# Point mutants of a minibinder against an RPC82-related helix-turn-helix protein

The target was an RNA polymerase III subunit RPC82-related helix-turn-helix domain-containing protein from Candidatus Marsarchaeota. The sequence used may represent a single domain of it.

Target sequence: MNARTLLEDLFPSKCALRIVAHLLERGELNVSELVRLTGMPHKSVVKNASWLKRLGIIKEKRFGRIRVYEIVRSDPIVTALYKLNRELDFKRTTGELLLVVRDGSR

The starting design was a helical minibinder of 80 residues: SELERVKRELESLVSKLAERYPSLKRSARRYFGSGYGPEELKEFVKSIRAIRKSDDEAVRRKARKAGLLLLAHVLLRAEQ

The predicted pose of the binder on its target:
């Protein structure tokens, strides 16, 4: 089983994966930025961000009325995803699934 | 190490689900007992994905986290 297949099988949704990919790059983003960067509907972004927060791989910070999500850098899942990302050109796949393995086999 | 922490956390989640999902317990045990064999990995992934379809949100959350921990374990182990 290659890493791309495993990622697709074990990550809970495309939206969740895009949220994490952009947070791995930027560190922290608010909801509006996540909607813009992921290209996903606002409701999907909010649902998946809440979900990722409950899993412990992102955390929510509040600055007044603005919600900011930040990657939990100490989390072992995050560490593993960072290591996968070093082998991928994160910037060339903006708006797409950035954790796709280099082997393009479908 | 992080690899050991990920394995322990994954085993903890499997234990919490094991009474309701004995197939998950079995597939996890086979995977770790085989020295992380690829066929055992496929079966472990299948059992996690089946549980992710549960009607119980708490069960779904645990299964999803177990899936992410398994992904992390495979990626961290491959680095060594």
């Amino acid at each position: 089983m290659n890493a791309r297949t495993l990622l697709e099988d074990l990550f809970p949704s495309k939206c969740a994966l895009r949220i994490v990919a952009h947070l791995l790059e930027r560190g922290e983003l608010n909801v509006s930025e996540l909607v813009r960067l992921t290209g996903m509907p606002h409701k999907s972004v909010v649902k998946n961000a809440s979900w990722l927060k409950r899993l412990g791989i992102i955390k929510e910070k509040r600055f007044g009325r603005i919600r900011v999500y930040e990657i939990v850098r100490s989390d072992p899942i995050v560490t593993a995803l960072y290591k996968l990302n070093r082998e991928l050109d994160f910037k060339r796949t903006t708006g797409e699934l950035l954790l796709v393995v280099r082997d393009g086999s479908r | 190490s992080e690899l050991e922490r990920v394995k322990r956390e994954l085993e903890s989640l499997v234990s919490k689900l094991a009474e309701r999902y004995p197939s998950l317990k079995r597939s996890a045990r086979r995977y770790f007992g085989s020295g992380y064999g690829p066929e055992e990995l496929k079966e472990f992934v299948k059992s996690i994905r089946a549980i992710r379809k549960s009607d119980d949100e708490a069960v779904r959350r645990k299964a999803r986290k177990a899936g992410l921990l398994l992904l992390a374990h495979v990626l961290l182990r491959a680095e060594q």

The site on the target was largely helical and brought together three stretches of the chain. The first included L6, L7, D9, L10 and F11, the second W51, R54 and L55, and the third D75, P76, I77, A80, K83 and L84. The starting binder laid helix 4 across this surface, while helix 3 met the region around target D9 and helix 1 touched target P76 and T79.

All structures and binding effects described here were computed, and none was tested by experiment. Each mutant was made from, and compared with, the best design at that point, called the parent.

## R49H

Replacing R49 in binder helix 3 with histidine lowered predicted affinity, and the starting design remained the parent. The arginine had lain against target D9, forming a salt bridge with its side chain and a hydrogen bond to its backbone. The mutant could not be placed reliably on the target, so its contacts were unknown. Histidine is shorter and mostly uncharged at neutral pH, and probably could not reproduce these interactions.

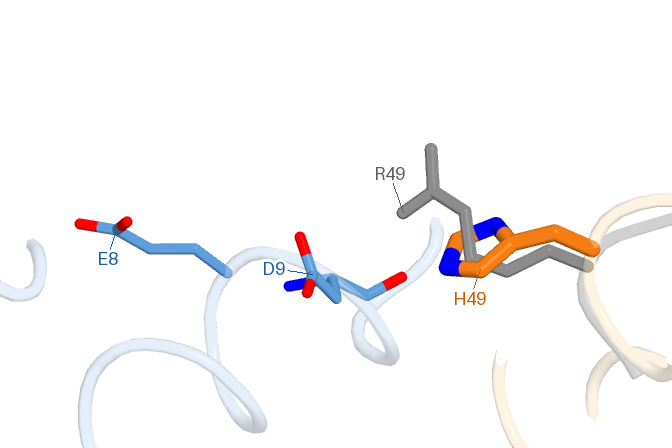
Binder mutation R49H, with the old side chain in gray, the new one in orange, and target E8 and D9 in blue. These views use one predicted model apiece and draw its polar contacts as dashes; the description keeps to bonds found in a majority of the models.

## L71V

The L71V mutant, altered in binder helix 4, was a poorer predicted binder and was set aside. In the parent, L71 sat in a hydrophobic cluster of target L6, L7, L10 and F11. The modeled complex of the mutant was too uncertain to show what the valine touched. Valine is a carbon shorter than leucine and may have filled the cluster less completely.

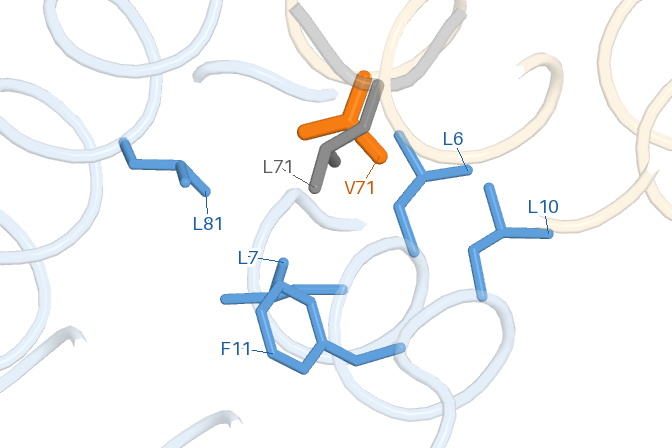
L71V in the binder, shown with target L6, L7, L10, F11 and L81.

## K65R

Predicted affinity was much higher with K65R in binder helix 4, and this mutant became the parent. The lysine had hydrogen-bonded to the backbone of target L55 and rested against L55 and I77. Arginine kept the hydrogen bond and the I77 contact, and added a salt bridge to target D75. Its longer side chain ends in a broad guanidinium group, which plausibly let it engage both polar partners at once.

Elsewhere, binder R61 no longer held its positive charge near that of target R54. Binder A72 lost its contact with target I77, and binder E79 its salt bridge with target K83.

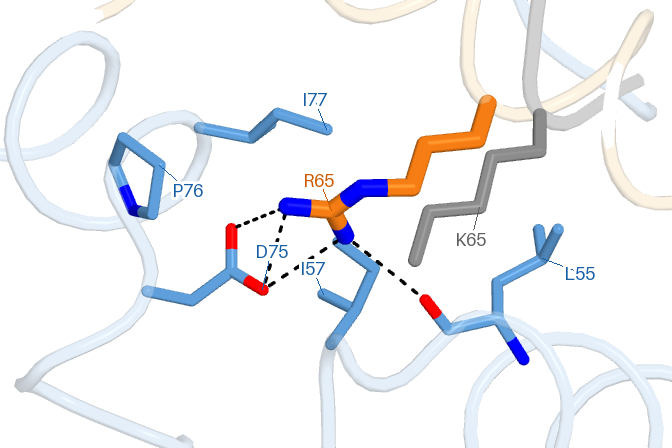
K65R in the binder, with target L55, I57, D75, P76 and I77.

## L75I

Exchanging L75 for isoleucine, further along binder helix 4, gave a far better predicted binder. In the K65R parent, the leucine touched only target L84, whereas isoleucine met both A80 and L84. Binder A72 also regained its contact with target I77. The two side chains are equal in size and similarly hydrophobic, so the gain probably came from shape, with branching nearer the backbone suiting the surface beside the small target A80. K65R+L75I was carried forward.

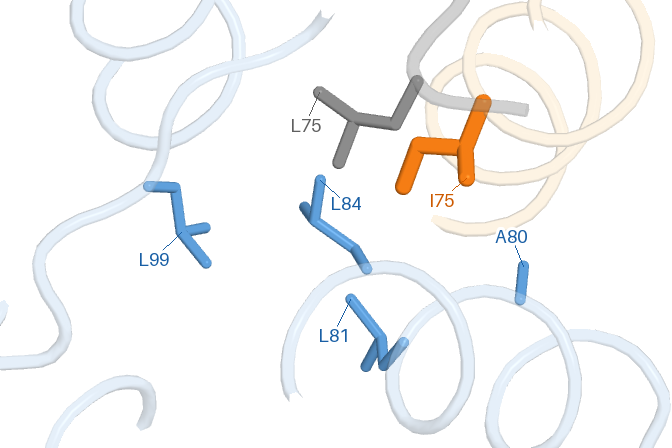
Binder mutation L75I beside target A80, L81, L84 and L99.

## R49P

With proline in place of binder R49, predicted affinity was much lower, and the mutation was dropped. The salt bridge, backbone hydrogen bond and packing with target D9 all disappeared, and proline formed no persistent contact of its own. Neighbors in helix 3 also let go, K42 of target M1 and V45 of target D9 and L10. New contacts from binder E2 to target T79 and from binder R52 to target D9 evidently did not compensate. Proline lacks the amide hydrogen used in helical hydrogen bonding, so it may also have distorted helix 3.

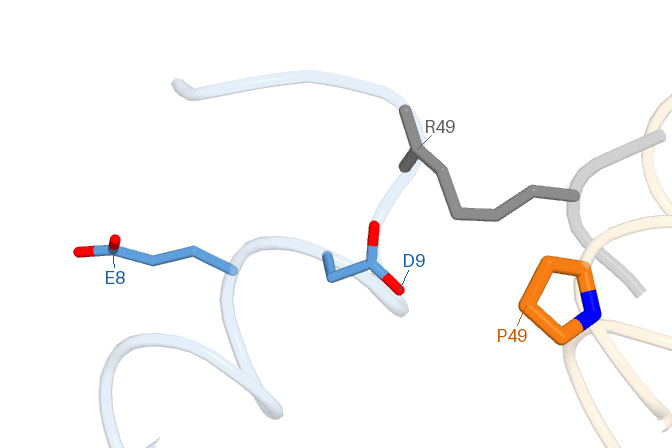
R49P in the binder, with target E8 and D9.

## L69Y

L69Y in binder helix 4 produced a far poorer predicted binder and was not retained. Tyrosine touched target I77, as leucine had, but contacts around it were lost: binder R64 with target L55, binder R65 with target I77, and binder L71 with target F11. Only binder L76 gained one, with target K83. The bulkier ring may have shifted helix 4 enough to loosen its fit on either side.

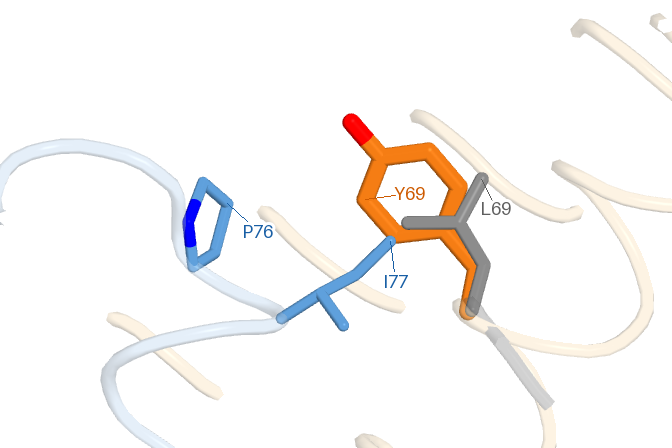
Binder mutation L69Y next to target P76 and I77.

## R64S

Shortening R64 in binder helix 4 to serine raised predicted affinity, making K65R+L75I+R64S the parent. Arginine had lain against target P12, W51 and L55, and serine retained only L55, so the contacts did not explain the improvement. One possibility is that a long, charged side chain was costly to hold on a nonpolar patch that offered it no salt bridge.

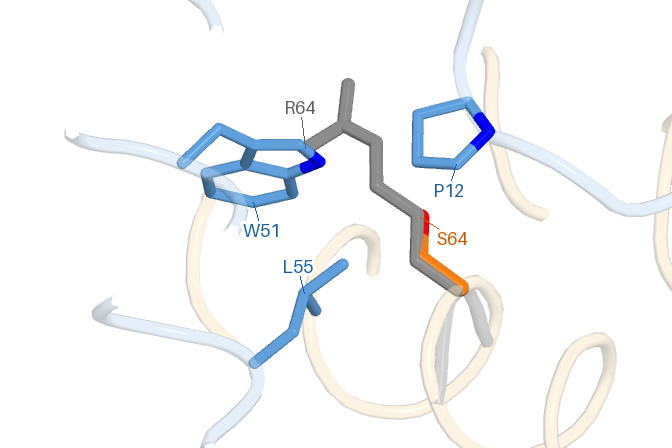
R64S in the binder, shown with target P12, W51 and L55.

## E79N

Predicted affinity was essentially unchanged by E79N, near the end of binder helix 4, and the parent was kept. The glutamate had been close to the similarly charged target E87. Asparagine removed that pairing but only grazed target K83 and E87. Any repulsion relieved at this edge of the interface was presumably weak.

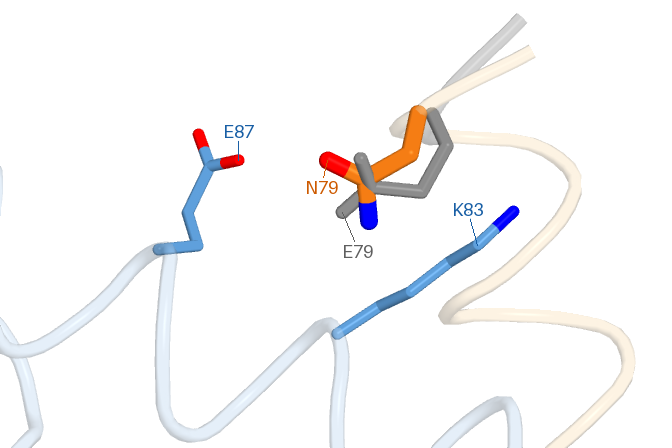
Binder mutation E79N with target K83 and E87.

## R60P

The R60P mutant in binder helix 4 had lower predicted affinity and was discarded. Arginine had rested on the ring of target W51, while proline had no lasting contact with the target. Binder I75 picked up target K83, but helix 3 loosened: binder L41 left target L6, binder V45 left target L10, and binder R49 lost its hydrogen bond to the backbone of target D9. Both the missing W51 contact and a disturbed helix could have contributed.

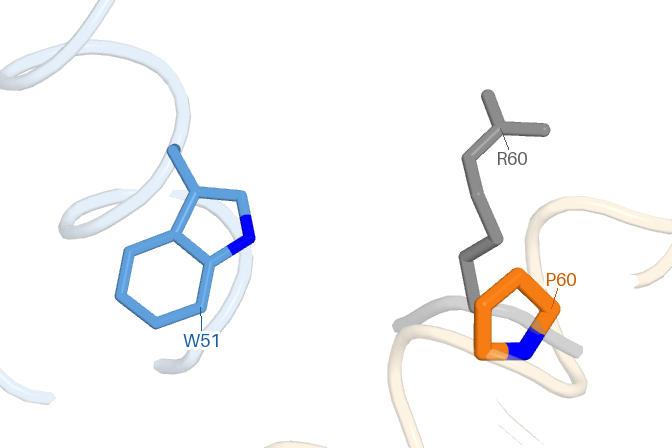
R60P in the binder, beside target W51.

## L71F

Phenylalanine at binder position 71 made a poorer predicted binder, so leucine stayed. In this parent, L71 contacted target L6, L7 and F11. The ring kept L6 and L7, lost F11, and extended to target A80, L81 and L84. Binder R52 and S64 gained contacts, but binder R5, L41 and L70 parted from target P76, L6 and L10, respectively. Touching more of the target thus brought no benefit, perhaps because the larger side chain altered how the binder was seated.

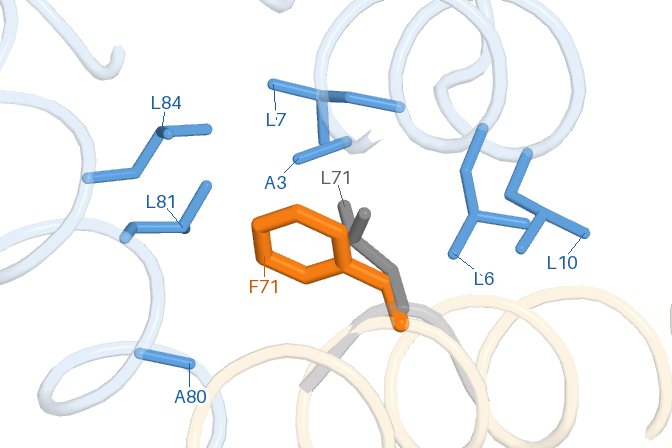
Binder mutation L71F among target A3, L6, L7, L10, A80, L81 and L84.

## L76D

L76D in binder helix 4 left predicted affinity about level with that of the parent and was not adopted. Leucine had packed against target A80 and K83, and aspartate instead formed a salt bridge with K83. Binder R49, R52 and E57 gained contacts, while binder L41, K42 and V45 lost some. These exchanges appeared to balance, suggesting that position 76 could accept either a nonpolar or an acidic side chain.

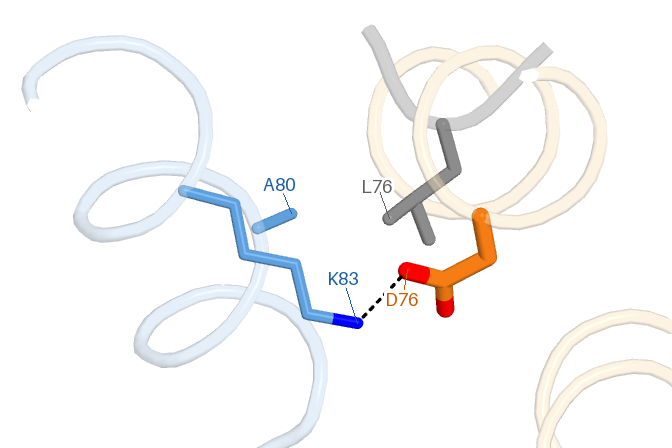
L76D in the binder, with target A80 and K83.

## R49P in the K65R+L75I+R64S background

Introduced into the parent that now carried S64, R49P lowered predicted affinity and was again rejected. Proline held no stable contact in place of the salt bridge, hydrogen bond and packing between arginine and target D9. Binder S64 gained target W51, while binder L41 lost target L6 and binder L71 lost target F11. These secondary changes differed from those of the earlier R49P mutant, which pointed to the loss at D9, possibly with helix strain, as the shared cause.

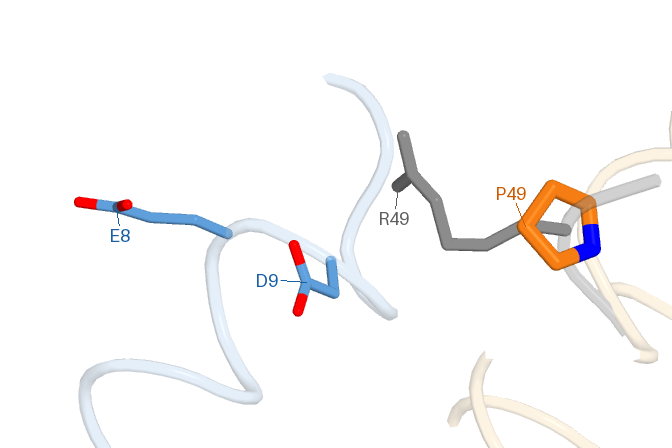
Binder mutation R49P shown against target E8 and D9.

## A72M

Predicted affinity fell sharply when A72 in binder helix 4 became methionine, and alanine was kept. The alanine had sat against target I77, whereas methionine reached to target A80 and L81. Binder I75 lost its own contact with A80, binder L41 lost target L6, and binder S64 moved from target L55 to W51. The helices probably approached too closely here for a long side chain, which may have competed with I75 for space.

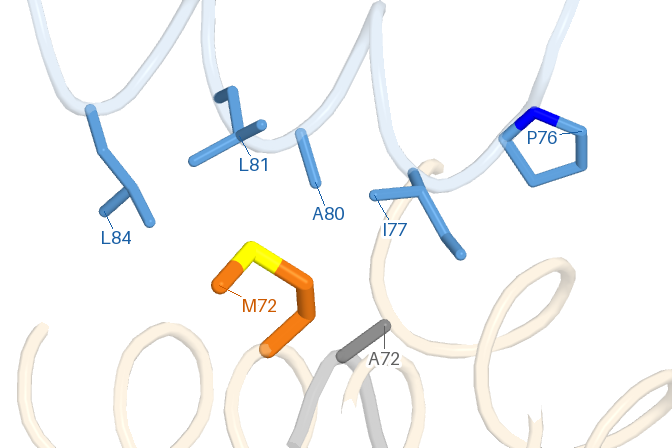
A72M in the binder, with target P76, I77, A80, L81 and L84.

## R65K

Reverting binder R65 to lysine gave a much poorer predicted binder, and the parent stood. Lysine preserved the hydrogen bond to the backbone of target L55 and the contact with target I77. The salt bridge to target D75 was the only interaction lost. Together with K65R, this supported that bridge as the main advantage of arginine, and indicated that positive charge alone was insufficient.

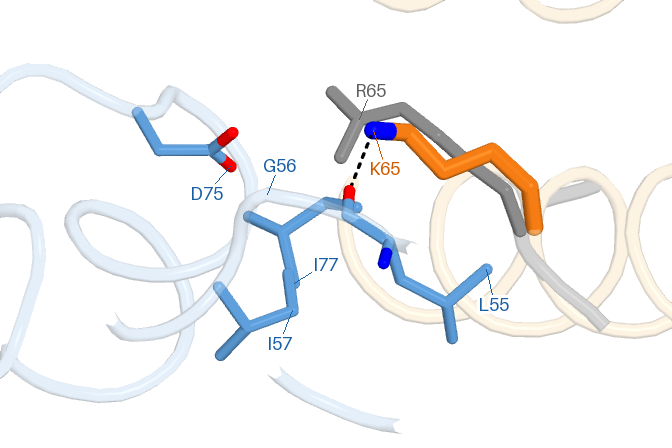
Binder mutation R65K near target L55, G56, I57, D75 and I77.

## L71V in the K65R+L75I+R64S background

In this parent, binder mutation L71V resulted in lower predicted affinity and was not carried forward. Valine still touched target L6 and L7, but met L10 instead of F11. Binder R52, S64 and I75 gained contacts, while binder L41, R49 and L70 lost packing against target L6, D9 and L10, respectively. Neither valine nor phenylalanine kept the contact with target F11, consistent with a pocket best matched by the length and shape of leucine.

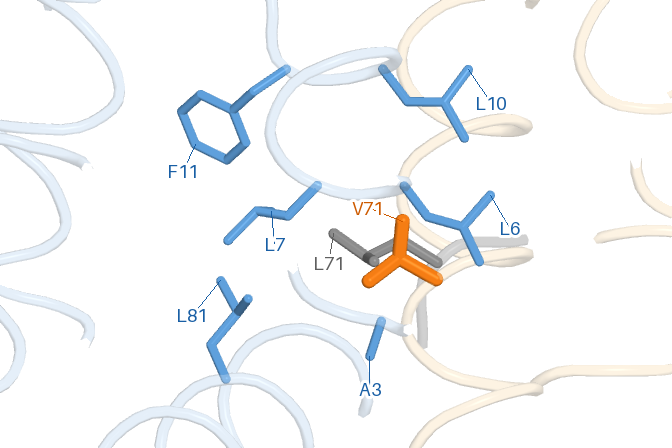
L71V in the binder, among target A3, L6, L7, L10, F11 and L81.

## L41I

The L41I mutant in binder helix 3 was comparable to the parent in predicted affinity and did not replace it. Both side chains contacted target L6, and the only other change was that binder L70 no longer touched target L10. Unlike position 75, this position seemed indifferent to where the side chain branched.

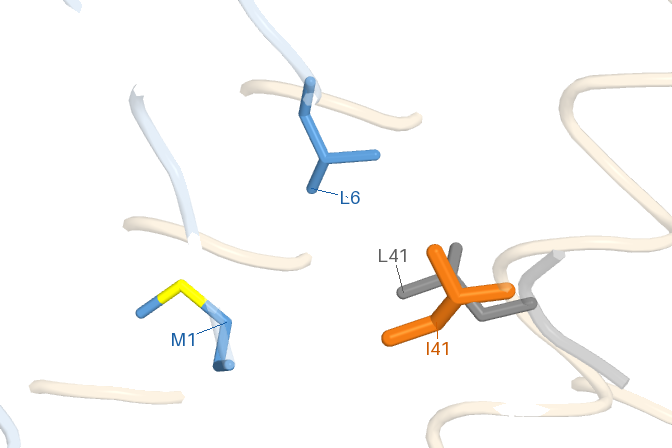
Binder mutation L41I with target M1 and L6.

## L68A

Trimming L68 in binder helix 4 to alanine lowered predicted affinity, so the leucine was retained. It had spanned target F11 and I77, whereas alanine touched L55 and I77 and no longer reached F11. Binder L41 and S64 also lost target L6 and L55, respectively, and binder R49 lost its hydrogen bond to the backbone of target D9. A methyl group was probably too small to fill the space between these parts of the site.

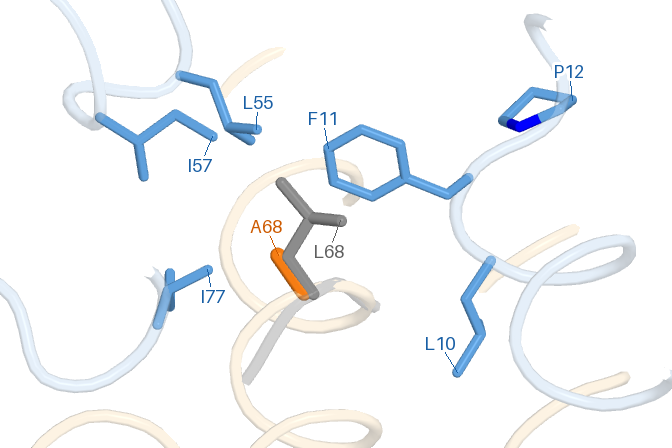
L68A in the binder, with target L10, F11, P12, L55, I57 and I77.

## K65R+L75I+R64S

The best design overall was K65R+L75I+R64S, with all three mutations in helix 4. Its predicted affinity was far higher than that of the starting design, and its interface was modeled with confidence.

Final sequence: SELERVKRELESLVSKLAERYPSLKRSARRYFGSGYGPEELKEFVKSIRAIRKSDDEAVRRKASRAGLLLLAHVILRAEQ

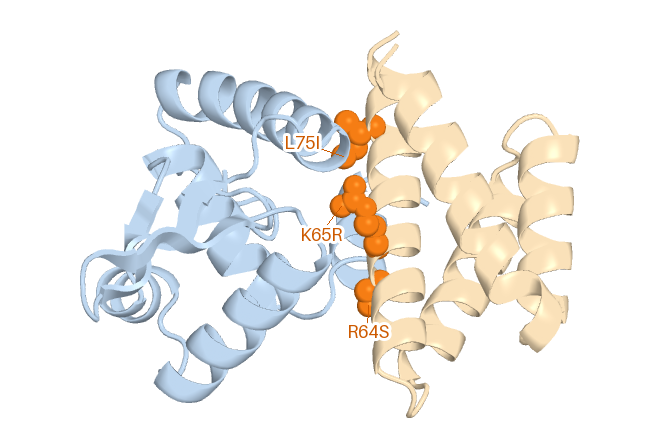
The whole final complex, with the target in pale blue, the binder in pale orange, and side chains that differ from the starting design as orange spheres.

## What the predictions favored

The predictions favored a binder with a closely fitted hydrophobic helix face, flanked by arginines paired with target aspartates. On that face, binder L68 spanned target F11 and I77, binder L71 fitted against target L6, L7 and F11, and binder I75 covered target A80 and L84. Shape appeared to matter more than bulk. Predicted affinity suffered with smaller side chains at binder positions 68 and 71, and with larger ones at 69, 71 and 72, so leucine was preferred at 69 and alanine at 72.

Binder R49 and R65 each combined a salt bridge, to target D9 and D75 respectively, with a hydrogen bond to the target backbone. No replacement tried matched either, including lysine at 65. Arginine was not preferred everywhere, since serine did better at binder position 64, beside target L55. Binder positions 41, 76 and 79 tolerated the substitutions tried. The changes to avoid, according to the models, were proline at helical positions 49 and 60, removal of either anchoring arginine, and overfilling or hollowing out the hydrophobic face of helix 4.